# Fitting a helical minibinder to a glucose transporter's EIIB domain

How does a binder grip a surface built largely from small side chains and exposed backbone? This site on the EIIB type-1 domain of the glucose-specific PTS EIIBCA component from Corynebacterium glutamicum posed that problem. Its strands offered leucine and valine to pack against, bordered by glycine-rich loops, an arginine and an aspartate.

Target sequence: MASKLTTTSQHILENLGGPDNITSMTHCATRLRFQVKDQSIVDQQEIDSDPSVLGVVPQGSTGMQVVMGGSVANYYQEILKLDGMKHFA

Starting 68-residue minibinder: MSPGEEAELEREIRLTIRAFVELLEARPFSDGEIRRMLARFYRKLRRRYGPPVPAVYREEMAELWARR

Computed backbone of the complex, before any changes:
């Protein structure tokens, strides 16, 4: 059975439009911070539906902020392991 | 839970609340929109972090609504 960490990380990336839609990824103490090519293909409701995701808020024309809480670094590292994401390391 | 561990948990909850509030305040949301988004956020926060959440949330909400 895939871990909740892995499952949530895959779900976030998929609903951000996949790795080809991501132009940058960082994090702060509690948030994943994405820039995307096309905000309109991001399914914010689907990302927010995950119990581990505490909130999703767009910022500007290309930003997408995903509030994860104190475990954010674990999600950041897990997303970096996914296909197409390793170059953001 | 030791007092040090409880203080760390409370700090994490507070940082998480402040991070979400900061994102909401960066957008031109109405008070009604903010209340609805906070209600959903609170339900998840409570589930994620448990019993310390209500007191910390109350403190942070008092500060938010005092400045709006």
């Amino acid at each position: 059975m895939a871990s909740k960490l892995t499952t949530t990380s895959q779900h976030i990336l998929e609903n951000l439009g996949g790795p080809d839609n991501i132009t940058s990824m960082t994090h702060c103490a509690t948030r994943l911070r994405f820039q995307v090519k096309d905000q309109s293909i991001v399914d914010q409701q689907e990302i927010d539906s995950d119990p581990s995701v505490l909130g999703v808020v767009p910022q500007g024309s290309t930003g997408m902020q995903v509030v994860m809480g104190g475990s954010v670094a674990n999600y950041y590292q897990e997303i970096l392991k996914l296909d197409g994401m390793k170059h953001f390391a | 839970m030791s007092p040090g561990e409880e203080a760390e948990l409370e700090r994490e909850i507070r940082l998480t609340i402040r991070a979400f509030v900061e994102l909401l305040e960066a957008r031109p949301f109405s008070d009604g929109e903010i209340r609805r988004m906070l209600a959903r956020f609170y339900r998840k926060l409570r589930r994620r972090y448990g019993p310390p959440v209500p007191a910390v949330y109350r403190e942070e909400m008092a500060e938010l609504w005092a400045r709006r």

Every structure and outcome here was computed, and none was measured. The binder faced the target with two helices and their connecting loop. Each trial made replacements in the running best, initially the starting design.

## 1. L23A

L23A shortened the binder's Leu23, which lay in helix 1 against target Arg31, Val57 and Gln65. The binder bearing it was predicted to stick about as well as the running best, which stayed unchanged. Ala23 reached only Val57, but binder Leu24 joined it there, perhaps offsetting the loss.

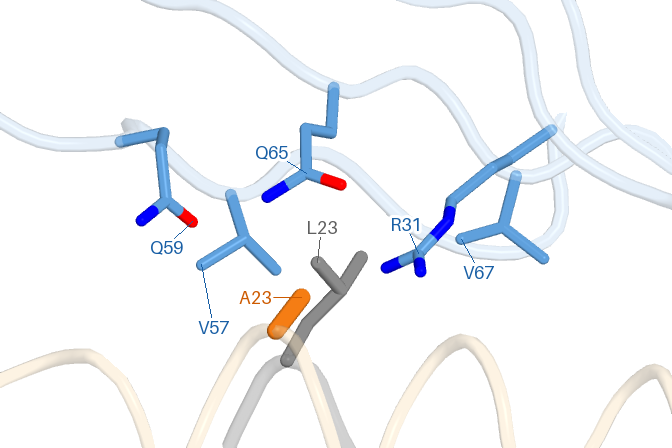
L23A, with the old side chain gray, the new one orange, and target residues including Arg31, Val57 and Gln65 blue. These views use one predicted model apiece and draw its polar contacts as dashes; the text follows the consensus of the predictions, so the two can differ.

## 2. Y49S

Y49S replaced the binder's Tyr49, a helix 2 residue hydrogen-bonded to the backbone of target Gly70. Here the replacement raised predicted binding slightly and was carried forward. Ser49 made no lasting target contact, and several hydrogen bonds disappeared elsewhere, so the contacts did not explain the gain.

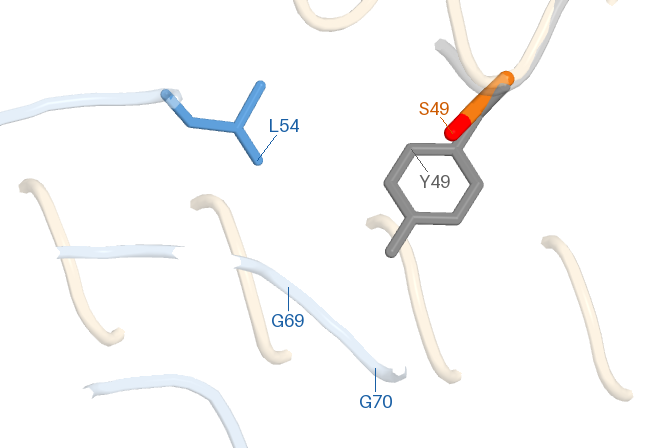
Y49S beside target Leu54, Gly69 and Gly70.

## 3. L9I+R27E

L9I+R27E changed the binder's Leu9, in helix 1 without a steady partner, and Arg27, a loop residue resting on target Pro58. The computed effect on binding was negligible, and neither was kept. Ile9 remained unengaged, while Glu27 met target Gln59 and hydrogen-bonded to the Gly60 backbone, possibly an even exchange.

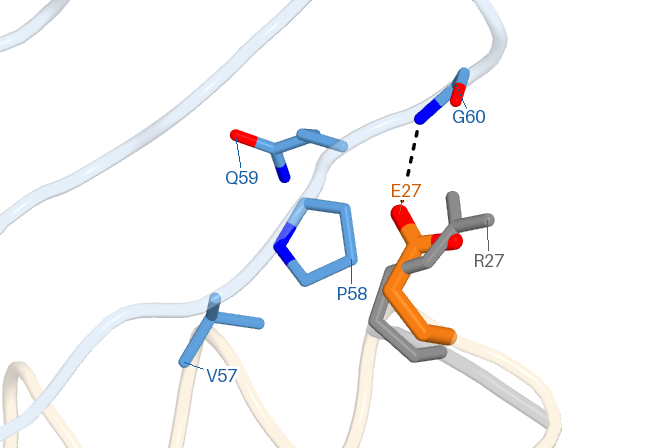
R27E beside target Val57, Pro58, Gln59 and Gly60.

## 4. A19H

A19H enlarged the binder's Ala19, which touched target Arg31 from helix 1. It basically left modelled binding as it was and was set aside. His19 hydrogen-bonded to target Thr30, but binder Phe20 traded target Gly55 and Val57 for Val67. Shifted packing may have cancelled the new bond's value.

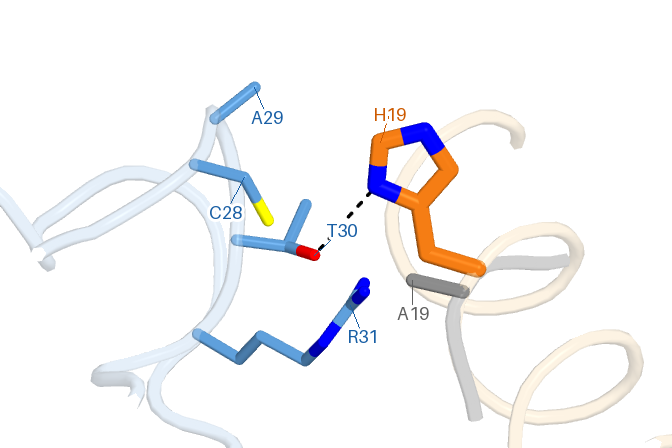
A19H beside target Cys28, Ala29, Thr30 and Arg31.

## 5. R40F

R40F replaced the binder's Arg40, which formed a salt bridge from helix 2 to target Asp48. For this variant, predicted binding strength shrank sharply, and Arg40 stayed. No reliable bound arrangement emerged. Phenylalanine cannot pair with a carboxylate, so losing the charge was a plausible cause.

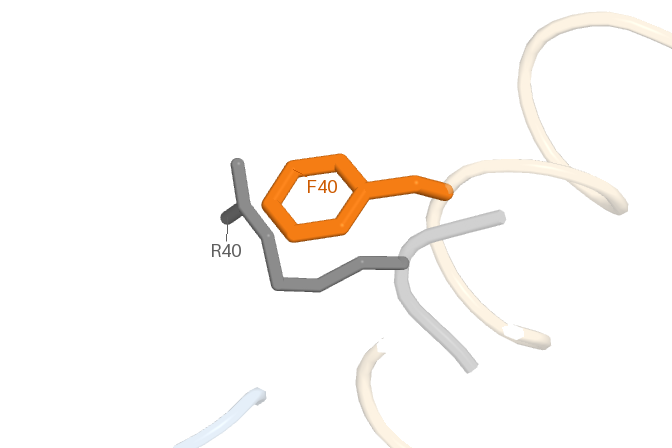
R40F, with the old binder laid onto the new pose and no target residue near enough to draw.

## 6. F41W+R48M

F41W+R48M altered the binder's Phe41 and Arg48 in helix 2. Both leaned on target Leu54, and Arg48 also hydrogen-bonded to the target's Met68 backbone. The resulting binder was predicted to stick far worse than the running best and was dropped. It could not be placed with confidence. The larger indole may have crowded Leu54, but the two effects were not separated.

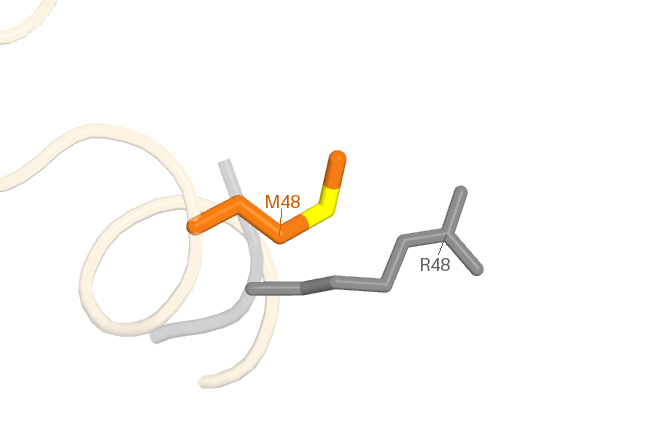
R48M, with the old binder overlaid on the new pose and no target residue within drawing range.

## 7. L23A

L23A, now alongside Ser49, again trimmed the binder leucine that touched target Arg31, Val57 and Gln65. Here it raised predicted binding and joined the running best. Ala23 kept Val57, while binder Thr16 reached target Thr30, binder Phe20 reached target Val67, and the binder's Ala19 backbone hydrogen-bonded to Arg31. A smaller side chain may have let helix 1 settle closer, though trial 1 suggested that the benefit depended on the surrounding sequence.

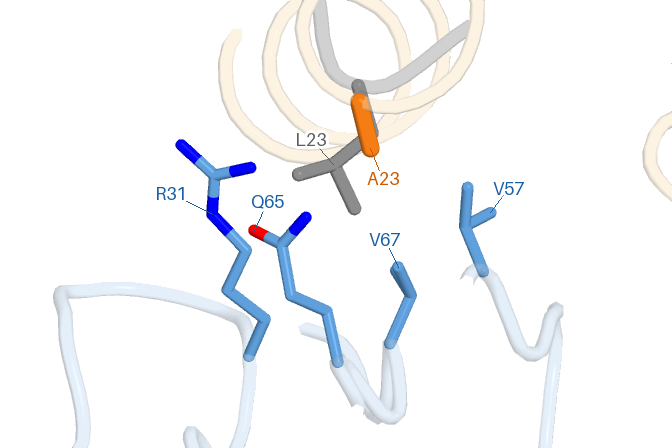
L23A beside target Arg31, Val57, Gln65 and Val67.

## 8. F29Y+R48M

F29Y+R48M changed the binder's loop residue Phe29, which grazed target Val57, and its Arg48, which touched target Leu54 and hydrogen-bonded to the Ser52 and Met68 backbones. The computed effect on binding was favorable, and both were carried forward. Tyr29 only brushed target Val57 and Pro58, while Met48 lay against Ser52 and Leu54. Methionine may have been cheaper to bury than arginine, but neither replacement could be credited alone. Its tolerance here cast suspicion on Trp41 in trial 6.

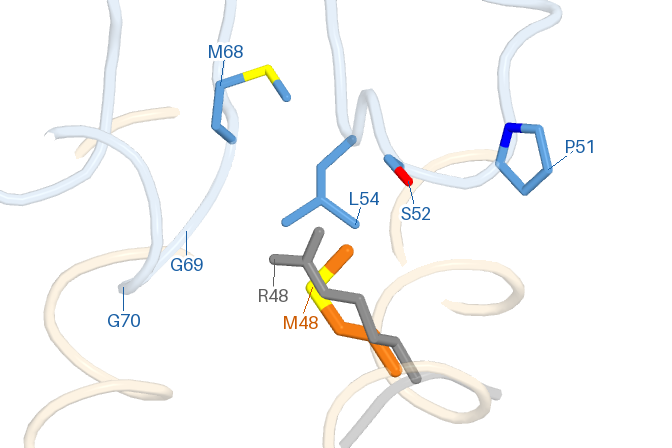
R48M beside target Ser52, Leu54 and Met68.

## 9. Y29F+M48Q

Y29F+M48Q replaced the binder's Tyr29, skimming target Val57 and Pro58, and its Met48, lying on target Ser52 and Leu54. The pair essentially left predicted binding as it was and was not adopted. Phe29 stayed marginal, and Gln48 kept Leu54 while hydrogen-bonding to the target's Met68 backbone. New polar contacts may have balanced lost packing.

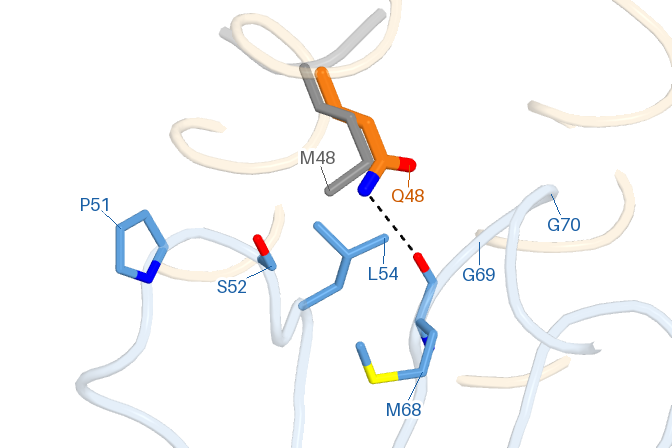
M48Q beside target Ser52, Leu54 and Met68.

## 10. L15A+R27E

L15A+R27E changed the binder's Leu15, which grazed target Thr30 from helix 1, and its Arg27, now against target Val57 and Pro58. For this variant, expected binding strength persisted, and the running best stood. Ala15 still grazed Thr30, while Glu27 touched target Pro58 and Gln59 and bonded to the Gly60 backbone. Reversing this loop charge again seemed tolerable.

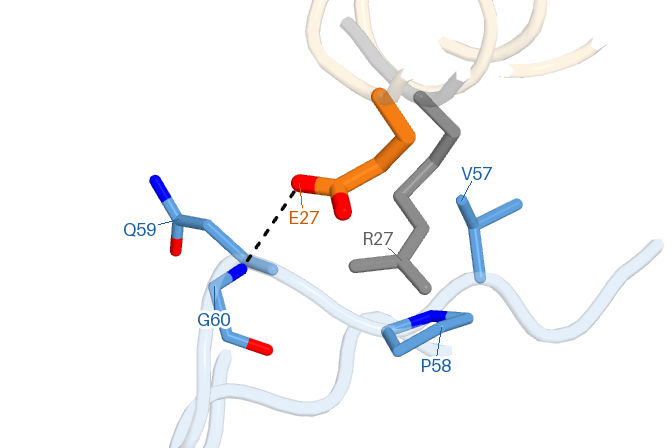
R27E near target Pro58, Gln59 and Gly60.

## 11. L15A

L15A alone shortened the binder leucine at the fringe of target Thr30. This binder was predicted to stick about as well as the running best and was not retained. Ala15 made the same glancing contact, suggesting that leucine's extra carbons contributed little.

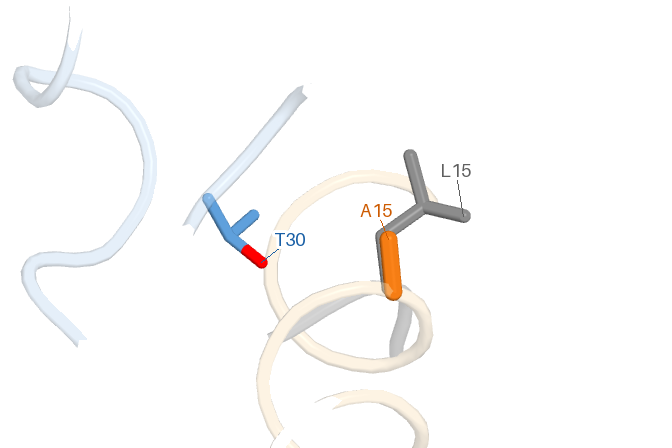
L15A beside target Thr30.

## 12. E12H+T16N

E12H+T16N altered binder helix 1, where Glu12 rested on target Gly70 and Thr16 on target Thr30 and Gly69. Here the pair lowered predicted binding greatly and was discarded. No trustworthy pose remained to inspect. Glycine lets a helix approach closely, so differently shaped side chains may not have fitted, though either replacement could have been responsible.

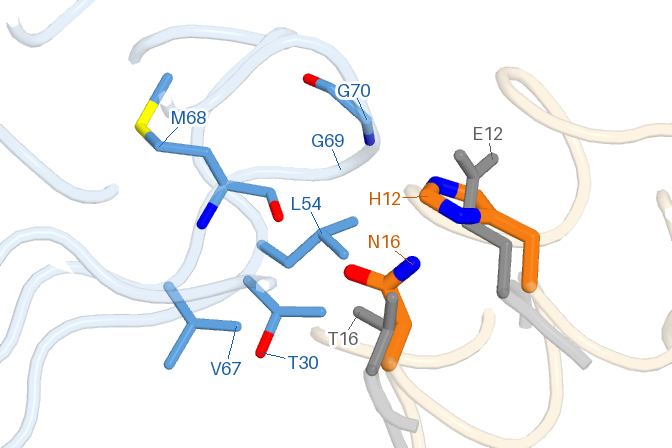
E12H+T16N near target Thr30, Gly69 and Gly70.

## 13. T16L

T16L changed only the binder's Thr16, nestled against target Thr30 and Gly69. The computed effect on binding was strongly unfavorable, so threonine stayed. The binder's placement was again uncertain. Leucine and asparagine both extend farther than threonine and lack its branched, hydroxyl-bearing shape, so a tight space could account for both results.

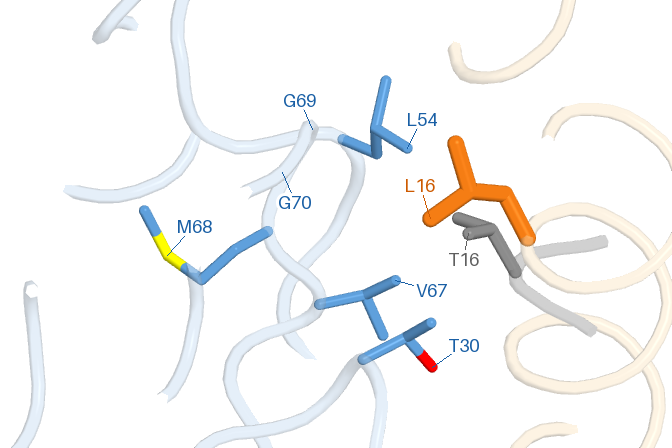
T16L near target Thr30, Val67 and Gly69.

## 14. L45T

L45T replaced the binder's Leu45, which met target Leu54 from helix 2. What it did was reduce modelled binding severely, and it was rejected. Thr45 still touched Leu54, but binder Phe20 lost target Val67, binder Met48 lost target Ser52, and the binder's Ala19 lost its hydrogen bond to target Arg31. A shorter, more polar side chain probably supported the hydrophobic cluster less well.

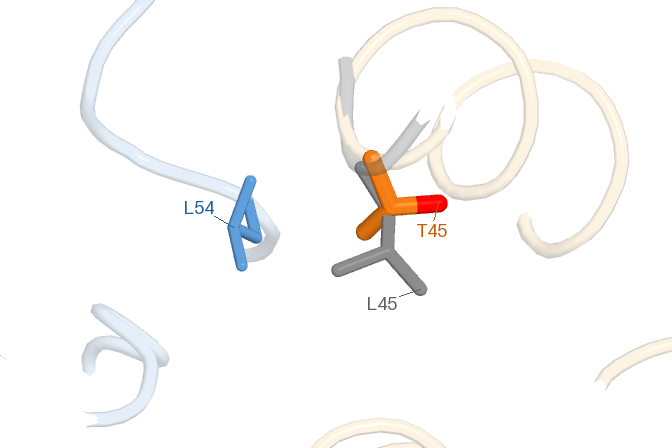
L45T beside target Leu54.

## 15. F20Y+M48R

F20Y+M48R changed the binder's Phe20, spanning target Gly55, Val57 and Val67 from helix 1, and its Met48, against target Ser52 and Leu54. Predicted binding strength held, and neither was kept. Tyr20 preserved the ring's contacts, while Arg48 touched Leu54 and regained its bonds to the target's Ser52 and Met68 backbones. These may have offset contacts lost elsewhere.

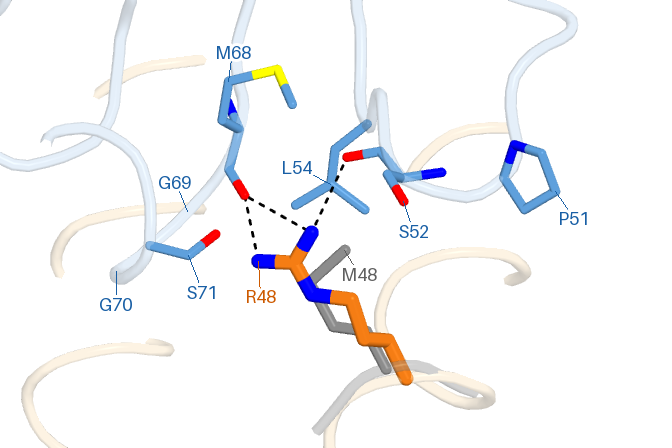
M48R beside target Ser52, Leu54 and Met68.

## 16. R27M+L45Y

R27M+L45Y replaced the binder's Arg27, on target Val57 and Pro58, and its Leu45, on target Leu54. The binder bearing both was predicted to stick slightly worse than the running best, which stood. Met27 kept only Pro58, and Tyr45 kept Leu54. Tyrosine may have supplied bulk that threonine lacked, but the small loss could not be assigned to either replacement.

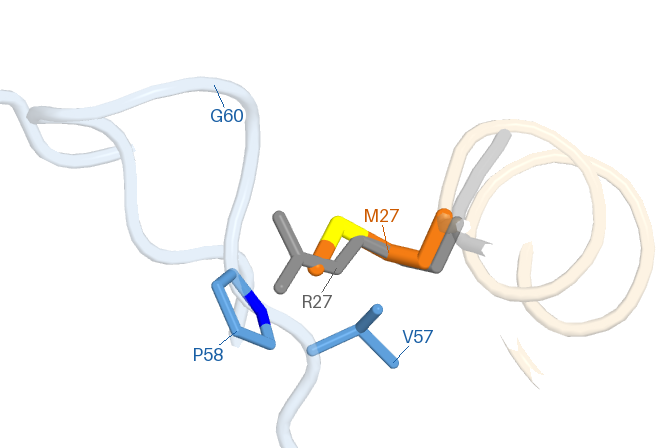
R27M beside target Val57, Pro58 and Gly60.

## 17. R27V

R27V shortened and neutralized the binder's Arg27, which lay across target Val57 and Pro58. Here the replacement kept predicted binding steady and was not carried forward. Val27 touched only Pro58, suggesting that this position needed neither length nor charge.

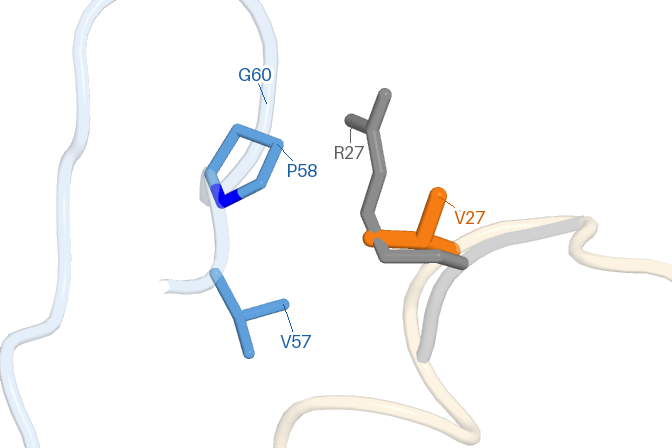
R27V beside target Val57, Pro58 and Gly60.

## The overall best and what this target wanted

The overall best was the design from trial 8, carrying L23A+F29Y+R48M+Y49S. It was predicted to bind far better than the start, with a confidently modelled interface.

Final sequence: MSPGEEAELEREIRLTIRAFVEALEARPYSDGEIRRMLARFYRKLRRMSGPPVPAVYREEMAELWARR

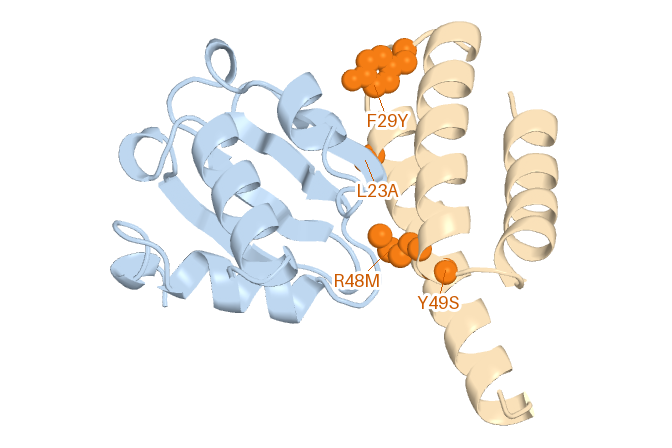
The whole final complex, with the target pale blue, the binder pale orange, and side chains differing from the start as orange spheres.

The predictions favored a hydrophobic center flanked by charge pairs. On binder helix 1, an aromatic ring at position 20 covered target Gly55, Val57 and Val67, with a small Ala23 beside it preferred once Ser49 was present. On helix 2, Phe41, Leu45 and Met48 gathered around target Leu54, although glutamine or arginine also served at position 48 in paired replacements. Binder Arg40 and Lys44 supplied positive charge to target Asp48, and binder Glu22 paired with target Arg31. Of those charge pairs, only the one involving Arg40 was tested.

The predictions also favored keeping the binder's compact Thr16 against the target's glycine-rich loop, along with Glu12, whose role was never isolated. Binder positions 15, 19 and 27 tolerated the alternatives tried. The models argued against leucine at 16, phenylalanine in place of the charge at 40, a small polar residue at 45 and, less certainly, tryptophan at 41.